# Varying a nanobody against Vibrio DNA polymerase V

The nanobody covers a patch of strands and loops on DNA polymerase V from *Vibrio*. The strands offer aliphatic side chains and an aspartate, while a neighbouring loop presents two prolines, an arginine and exposed backbone groups.

Target sequence: MKLIPLKPHAGIVGFESYADEHKMLDLSLDDFVERPSSSFLAIINGNSMEGVGLFDGDPVLVDRSLDAKTGDIVVAVLNGELTVKIIDIENRLLISASPQYRPVVIDELDEFTVEGVCSFSLRMFRPSHLLAR

Starting nanobody: QLQLVESGGGLVQAGGSLRLSCTASGSAIEMGWFRQGPGKEREFVASIILSVGYTYYADSVKGRFTISRDNAKNTLYLQMNSLKSEDTAVYYCAAYTGAGGSTEFDHWGKGTRVTVSS

Computed backbone of the complex, before any changes:
Amino acid sequence: MKLIPLKPHAGIVGFESYADEHKMLDLSLDDFVERPSSSFLAIINGNSMEGVGLFDGDPVLVDRSLDAKTGDIVVAVLNGELTVKIIDIENRLLISASPQYRPVVIDELDEFTVEGVCSFSLRMFRPSHLLAR
Amino acid sequence: QLQLVESGGGLVQAGGSLRLSCTASGSAIEMGWFRQGPGKEREFVASIILSVGYTYYADSVKGRFTISRDNAKNTLYLQMNSLKSEDTAVYYCAAYTGAGGSTEFDHWGKGTRVTVSS
Repeated sequence: MKLIPLKPHAGIVGFESYADEHKMLDLSLDDFVERPSSSFLAIINGNSMEGVGLFDGDPVLVDRSLDAKTGDIVVAVLNGELTVKIIDIENRLLISASPQYRPVVIDELDEFTVEGVCSFSLRMFRPSHLLAR
Repeated sequence: QLQLVESGGGLVQAGGSLRLSCTASGSAIEMGWFRQGPGKEREFVASIILSVGYTYYADSVKGRFTISRDNAKNTLYLQMNSLKSEDTAVYYCAAYTGAGGSTEFDHWGKGTRVTVSS
């Protein structure tokens, strides 16, 4: 996969710019996965994270090896319920990216586990049978 | 008890700007602004998660209003630009503390009146 820069201000460099676009990077989508052995895809369900660009049905890459920091989007289990939220570690909050949902306070008696940190997501503009289920 | 004191309301012409302030006597998780126009129900305007600065807006004010906070002064702001007559309302500061397991804003100010004249 080649990354093509779409910033053609040097616009008179047509042939060199064309050649440079095709040689920028030799990338696969897997190259964006820093730690494949600790990473998995999760499928977003619902609308609570739309404010950060995560929509129902979107796959998100989750890395289990990352230490969560305040402001990260995490996959977590709270009292047996799997959820995707912005975490505030210092204040023990799970925050939705939607005005319809208030932050959830993680009580000291709650069963809470961060399953991983979300690093990026994919938006499929055409249906994909690879994401069926 | 958390106390919220609004200020900055007044009379302004359509197309004008106004900045509302709300000073809180204590801490909250989220603070925001609601408004109630003549003969209307109270409606959400904007809110912010104080710790991380995440902001939310009603569709009717997106692009015109900006919520912000100054954590050192424990003060919430609402910058209102391009005001319309529909923005005429009493504006209420609200806070969410999560006390008692609440899932709604649980503290309210007395409100400040904004009148937008045509």

Residues are numbered sequentially along each chain, without an antibody numbering scheme. All structures and effects described here are computed predictions of the interface, not measurements.

At the start, binder I29, I49, V52 and Y54 cover a hydrophobic surface that includes target I86, L93 and I95. Binder Y56 and Y96 hydrogen-bond to the loop's backbone, binder S51 bonds to target D88, and binder E30 forms a salt bridge with target R102. Each mutant is made from, and compared with, the best nanobody so far, called the baseline.

## 1. V52L/Y96Q

The V52L/Y96Q mutant is predicted to bind worse than the start. The longer leucine meets target T70 and G71 instead of D88 and I95. Glutamine gives up the tyrosine's packing against target R102 and P103 and its backbone hydrogen bond, and the nanobody shifts on the surface. Either mutation could be responsible.

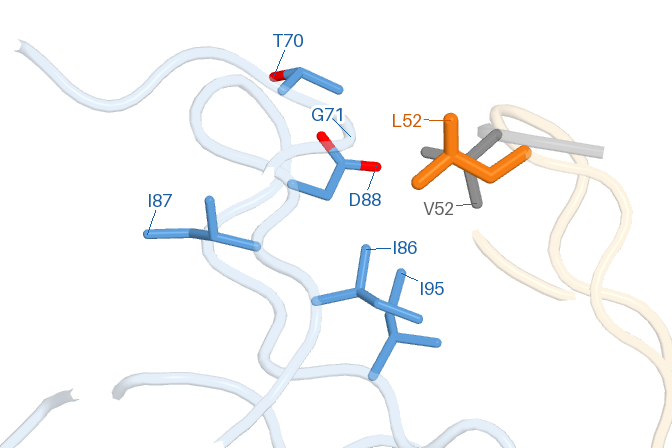
V52L near target T70, G71, D88 and I95, with the old side chain gray, the new one orange and target residues blue. Each close-up shows one of several predicted models, with close polar atoms joined by dashes; the discussion ignores those that don't recur across predictions.

## 2. S47P/Y54F/Y96F

With S47P/Y54F/Y96F, computed binding goes down. Binder F54 still rests on target V52 and A97, but trades I86 for G51. Binder F96, lacking a hydroxyl, loses the hydrogen bond to target P103 and most of its packing. The proline makes no lasting contact and might strain its own strand, although the three effects cannot be separated.

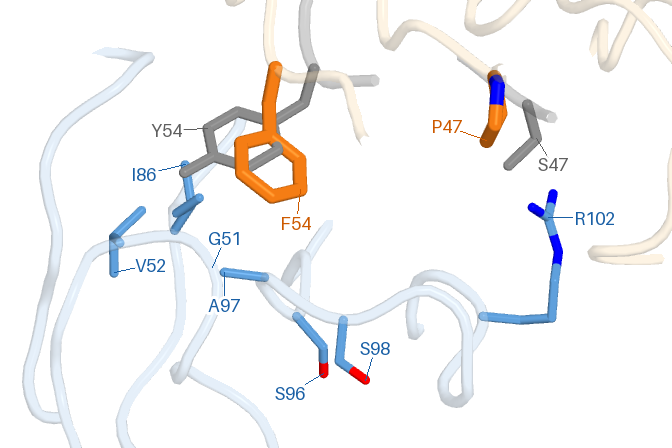
Y54F and S47P with target G51, V52, I86, A97 and R102.

## 3. E30D/Y54T

Predicted affinity is much lower for E30D/Y54T. No reliable bound arrangement emerges, so only the old contacts offer clues. Aspartate shortens the acid that reaches target R102, and threonine removes the ring lying against target V52, I86 and A97.

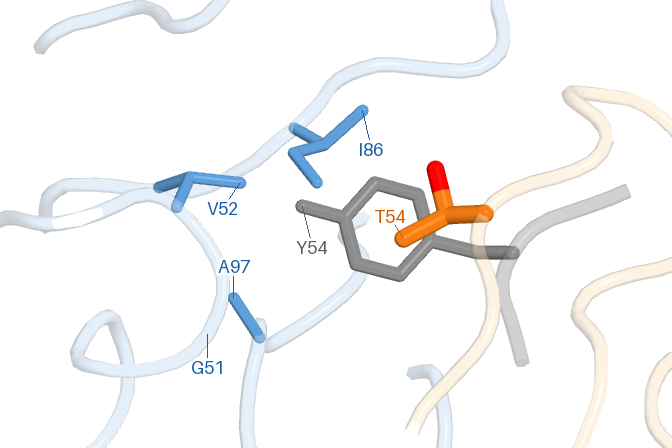
Y54T beside target G51, V52, I86 and A97.

## 4. S51T/G98A

The S51T/G98A pair is predicted to stabilize the complex and becomes the baseline. Threonine keeps the hydrogen bond to target D88 and adds packing against N91. Alanine grazes target V105, where glycine had no consistent contact. Each adds a methyl group that may fill a little space, but neither is tested alone.

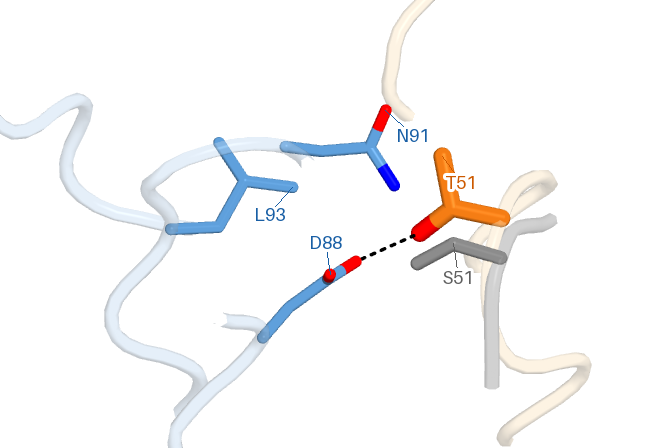
S51T with target D88, N91 and L93.

## 5. E30Y/Y54H

Computed binding falls sharply with E30Y/Y54H, and the nanobody cannot be placed with confidence. Tyrosine has no negative charge to pair with target R102, while histidine is smaller and more polar than the ring that touches target I86. Both changes plausibly contribute.

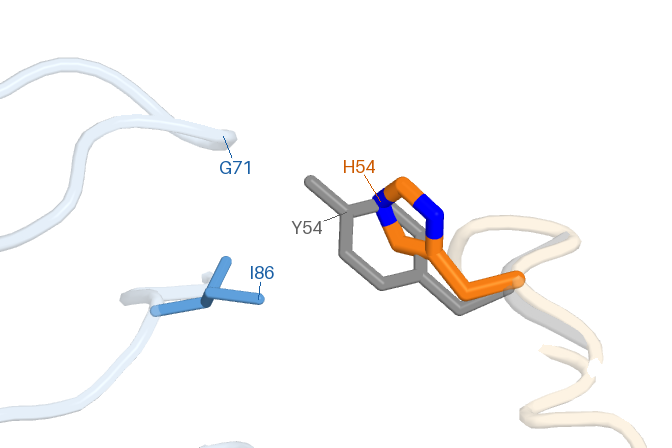
Y54H laid onto the baseline pose, near target G71 and I86.

## 6. Y96F/E104F

Y96F/E104F has lower predicted affinity than the baseline. Binder F104 gains packing against target R102, and the backbone of binder T103 bonds to the same arginine. However, binder position 96 loses its hydrogen bond and packing to target P103, which also parts from binder I29 and I49. These losses appear to outweigh the gains.

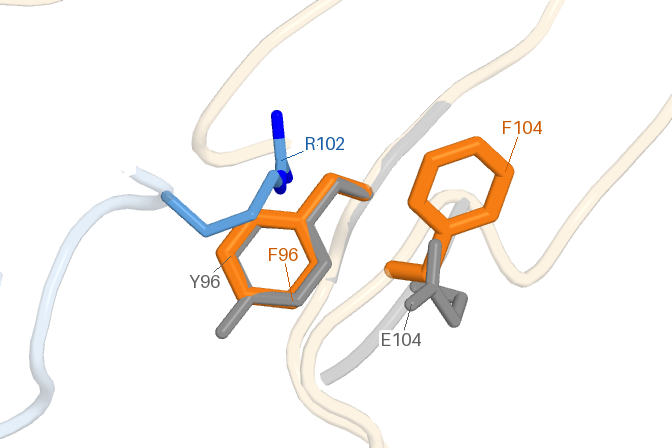
Y96F and E104F around target R102, with the old binder laid onto the new pose.

## 7. E30F/Y54M

The E30F/Y54M mutant is predicted to bind far worse. Its placement is uncertain, but phenylalanine cannot form the salt bridge with target R102, and methionine substitutes a flexible chain for the ring against target I86. As in mutants 3 and 5, the two positions change together, so their shares of the loss are unknown.

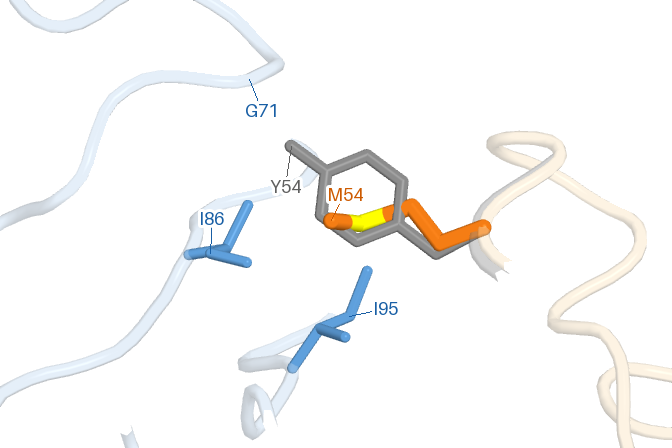
Y54M laid onto the baseline pose, with target G71, I86 and I95.

## 8. T51N/Y56R

T51N/Y56R is predicted to destabilize the complex severely. Asparagine still hydrogen-bonds to target D88 and also reaches E90. The new arginine retains contact with target P99 and bonds to the backbone of Y101, but loses the tyrosine's bond to target S96 and its packing along A97 and S98. It also brings a positive charge close to target R102, making Y56R the likelier cause.

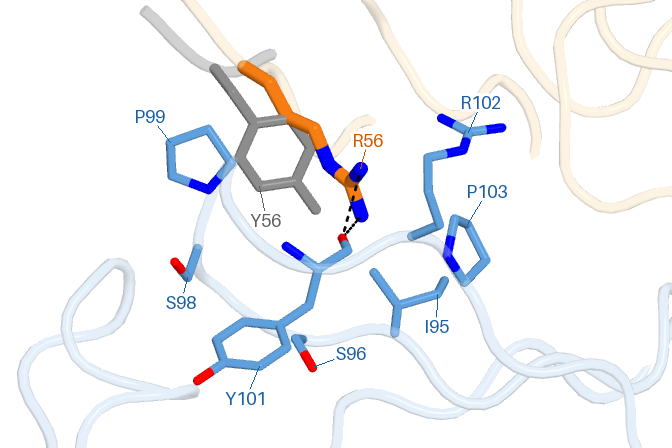
Y56R with target S96, S98, P99, Y101 and R102.

## 9. I29V/F105L

Computed binding goes down for I29V/F105L. The shorter valine leaves target L93 and P103 for N91, and leucine only brushes target R102, where phenylalanine packed. A flat aromatic face suits arginine's guanidinium group, so losing the ring may explain part of the decline.

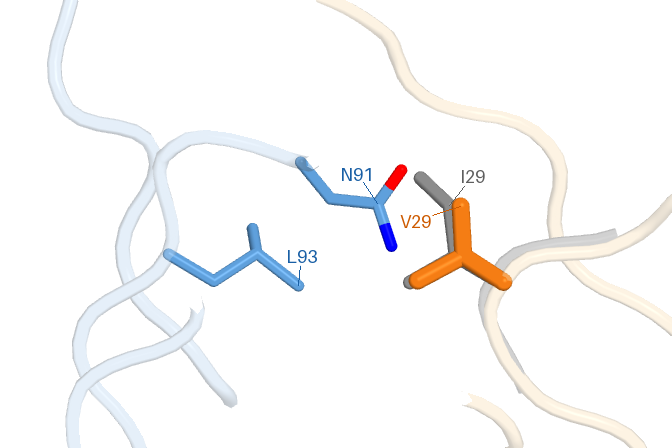
I29V near target N91 and L93, with the old binder laid onto the new pose.

## 10. E30I/A98M

For E30I/A98M, predicted affinity is far lower, and no dependable pose is found. Isoleucine removes the charge partner of target R102, while methionine adds bulk where alanine just reaches target V105. The result fits a need for an acid at binder position 30, though crowding by methionine is also possible.

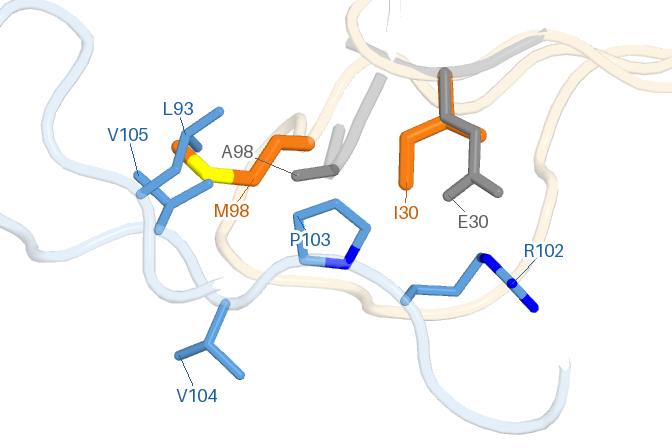
E30I and A98M laid onto the baseline pose, near target L93, R102, P103 and V105.

## 11. E30D/Y96M

The E30D/Y96M mutant is predicted to bind worse. Aspartate preserves the salt bridge with target R102 but loses glutamate's packing against it, suggesting that length matters as well as charge. Methionine only skims target L93 and R102 and lacks the tyrosine's hydrogen bond. This comparison alone cannot divide the cost between them.

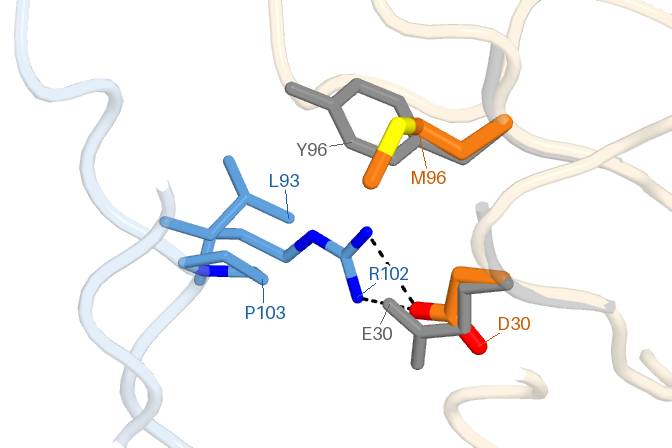
Y96M and E30D near target L93, R102 and P103, with the old binder laid onto the new pose.

## 12. I49L/Y56V/E104Q

Computed binding drops steeply with I49L/Y56V/E104Q, leaving the bound geometry unresolved. Valine is probably too short to follow target S96 through P99 as tyrosine does, and it has no hydroxyl. Leucine reshapes a side chain that contacts target I95 and P103, whereas binder E104 has little contact to lose.

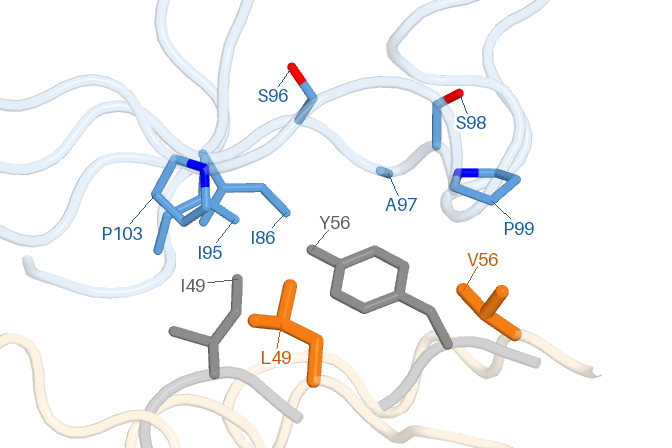
Y56V and I49L with target I95, S96, A97, S98, P99 and P103.

## 13. Y56T/F105V

Y56T/F105V is predicted to destabilize the complex greatly, and gives no trustworthy pose. Small branched side chains replace two rings, one lying along target A97 to P99 and the other against target R102. Threonine has a hydroxyl, but probably cannot carry it as far as the backbone of target S96.

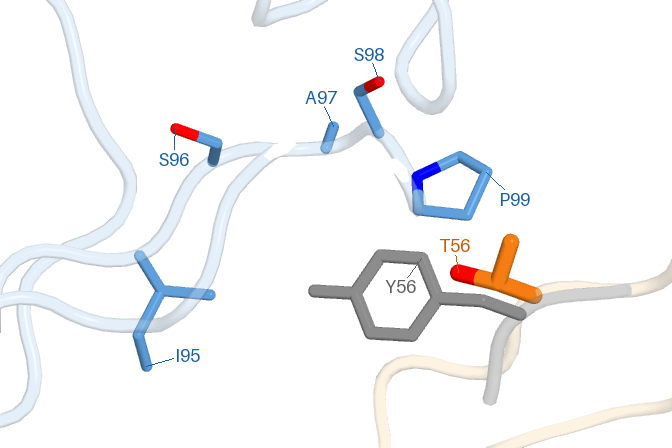
Y56T beside target I95, S96, A97, S98 and P99.

## 14. Y96M/F105W

With Y96M/F105W, computed binding goes up, and both mutations join S51T/G98A in the baseline. Tryptophan keeps an aromatic face against target R102, while methionine lightly touches target L93, R102 and P103. The tyrosine's hydrogen bond disappears, but binder V52 gains contact with target I95, and the backbone of binder T103 bonds to target R102.

Both gains also occur in mutants 6 and 8, so the contacts do not fully explain the improvement. Comparison with mutant 11 suggests that the outcome of Y96M depends on the residues accompanying it.

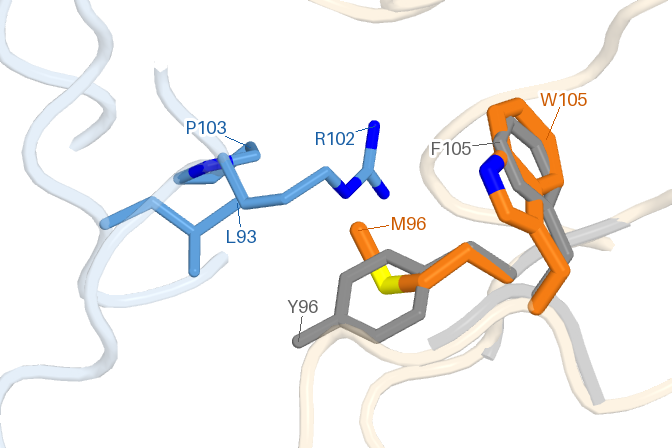
Y96M and F105W near target L93, R102 and P103, with the old binder laid onto the new pose.

## 15. T51S/V52I/W105F

Predicted affinity is higher for T51S/V52I/W105F, which becomes the baseline. Two mutations restore starting residues: serine keeps the hydrogen bond to target D88, and phenylalanine still lies against target R102. Isoleucine exchanges valine's packing on target I95 for light contacts across T70, G71, I86 and I95. It may fit this surface better, but the contacts give no clear reason for the gain.

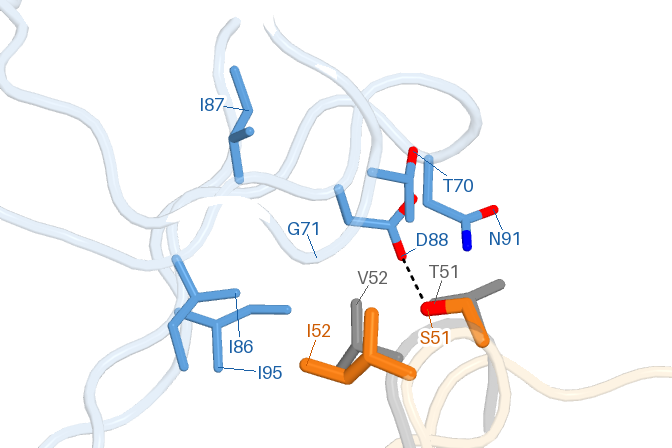
V52I and T51S with target T70, G71, I86, D88 and I95.

## The resulting design

Mutant 15 is the best overall and is predicted to bind far better than the start, with a confidently modelled interface. Its net mutations are V52I/Y96M/G98A.

Final nanobody: QLQLVESGGGLVQAGGSLRLSCTASGSAIEMGWFRQGPGKEREFVASIILSIGYTYYADSVKGRFTISRDNAKNTLYLQMNSLKSEDTAVYYCAAMTAAGGSTEFDHWGKGTRVTVSS

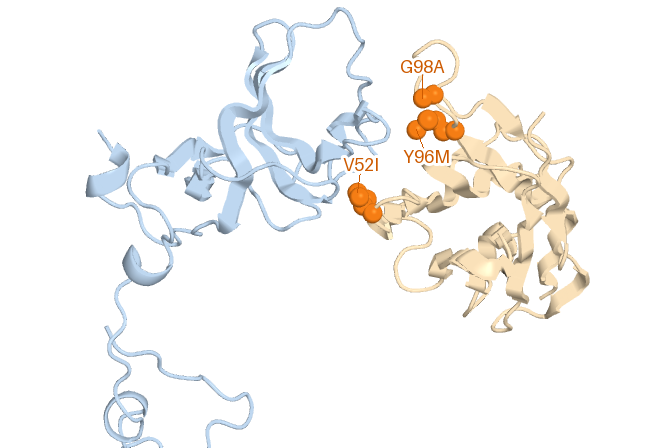
The final complex, with the target pale blue, the binder pale orange and side chains that differ from the start as orange spheres.

## What this target wants from a binder

Around target R102, the predictions favor an acid at binder position 30, preferably glutamate, and an aromatic ring at 105. In the final design, binder T103 adds hydrogen bonds to target R102 and P103. Tyrosines at binder positions 54 and 56 combine packing with bonds to the backbone of target G51 and S96, respectively. Along the strands, the favored design places a small hydroxyl side chain at binder position 51 for target D88, and isoleucines at 29 and 49 against target L93 and I95. Binder I52, M96 and A98 are favored in combination, although none makes extensive contact.

The predictions argue against removing the charge at binder position 30, replacing the rings at 54, 56 or 105 with smaller side chains, and placing positive charge beside target R102. Mutants with glutamine or phenylalanine at binder position 96 also fare worse. Because every mutant changes several residues, each of these preferences remains an inference.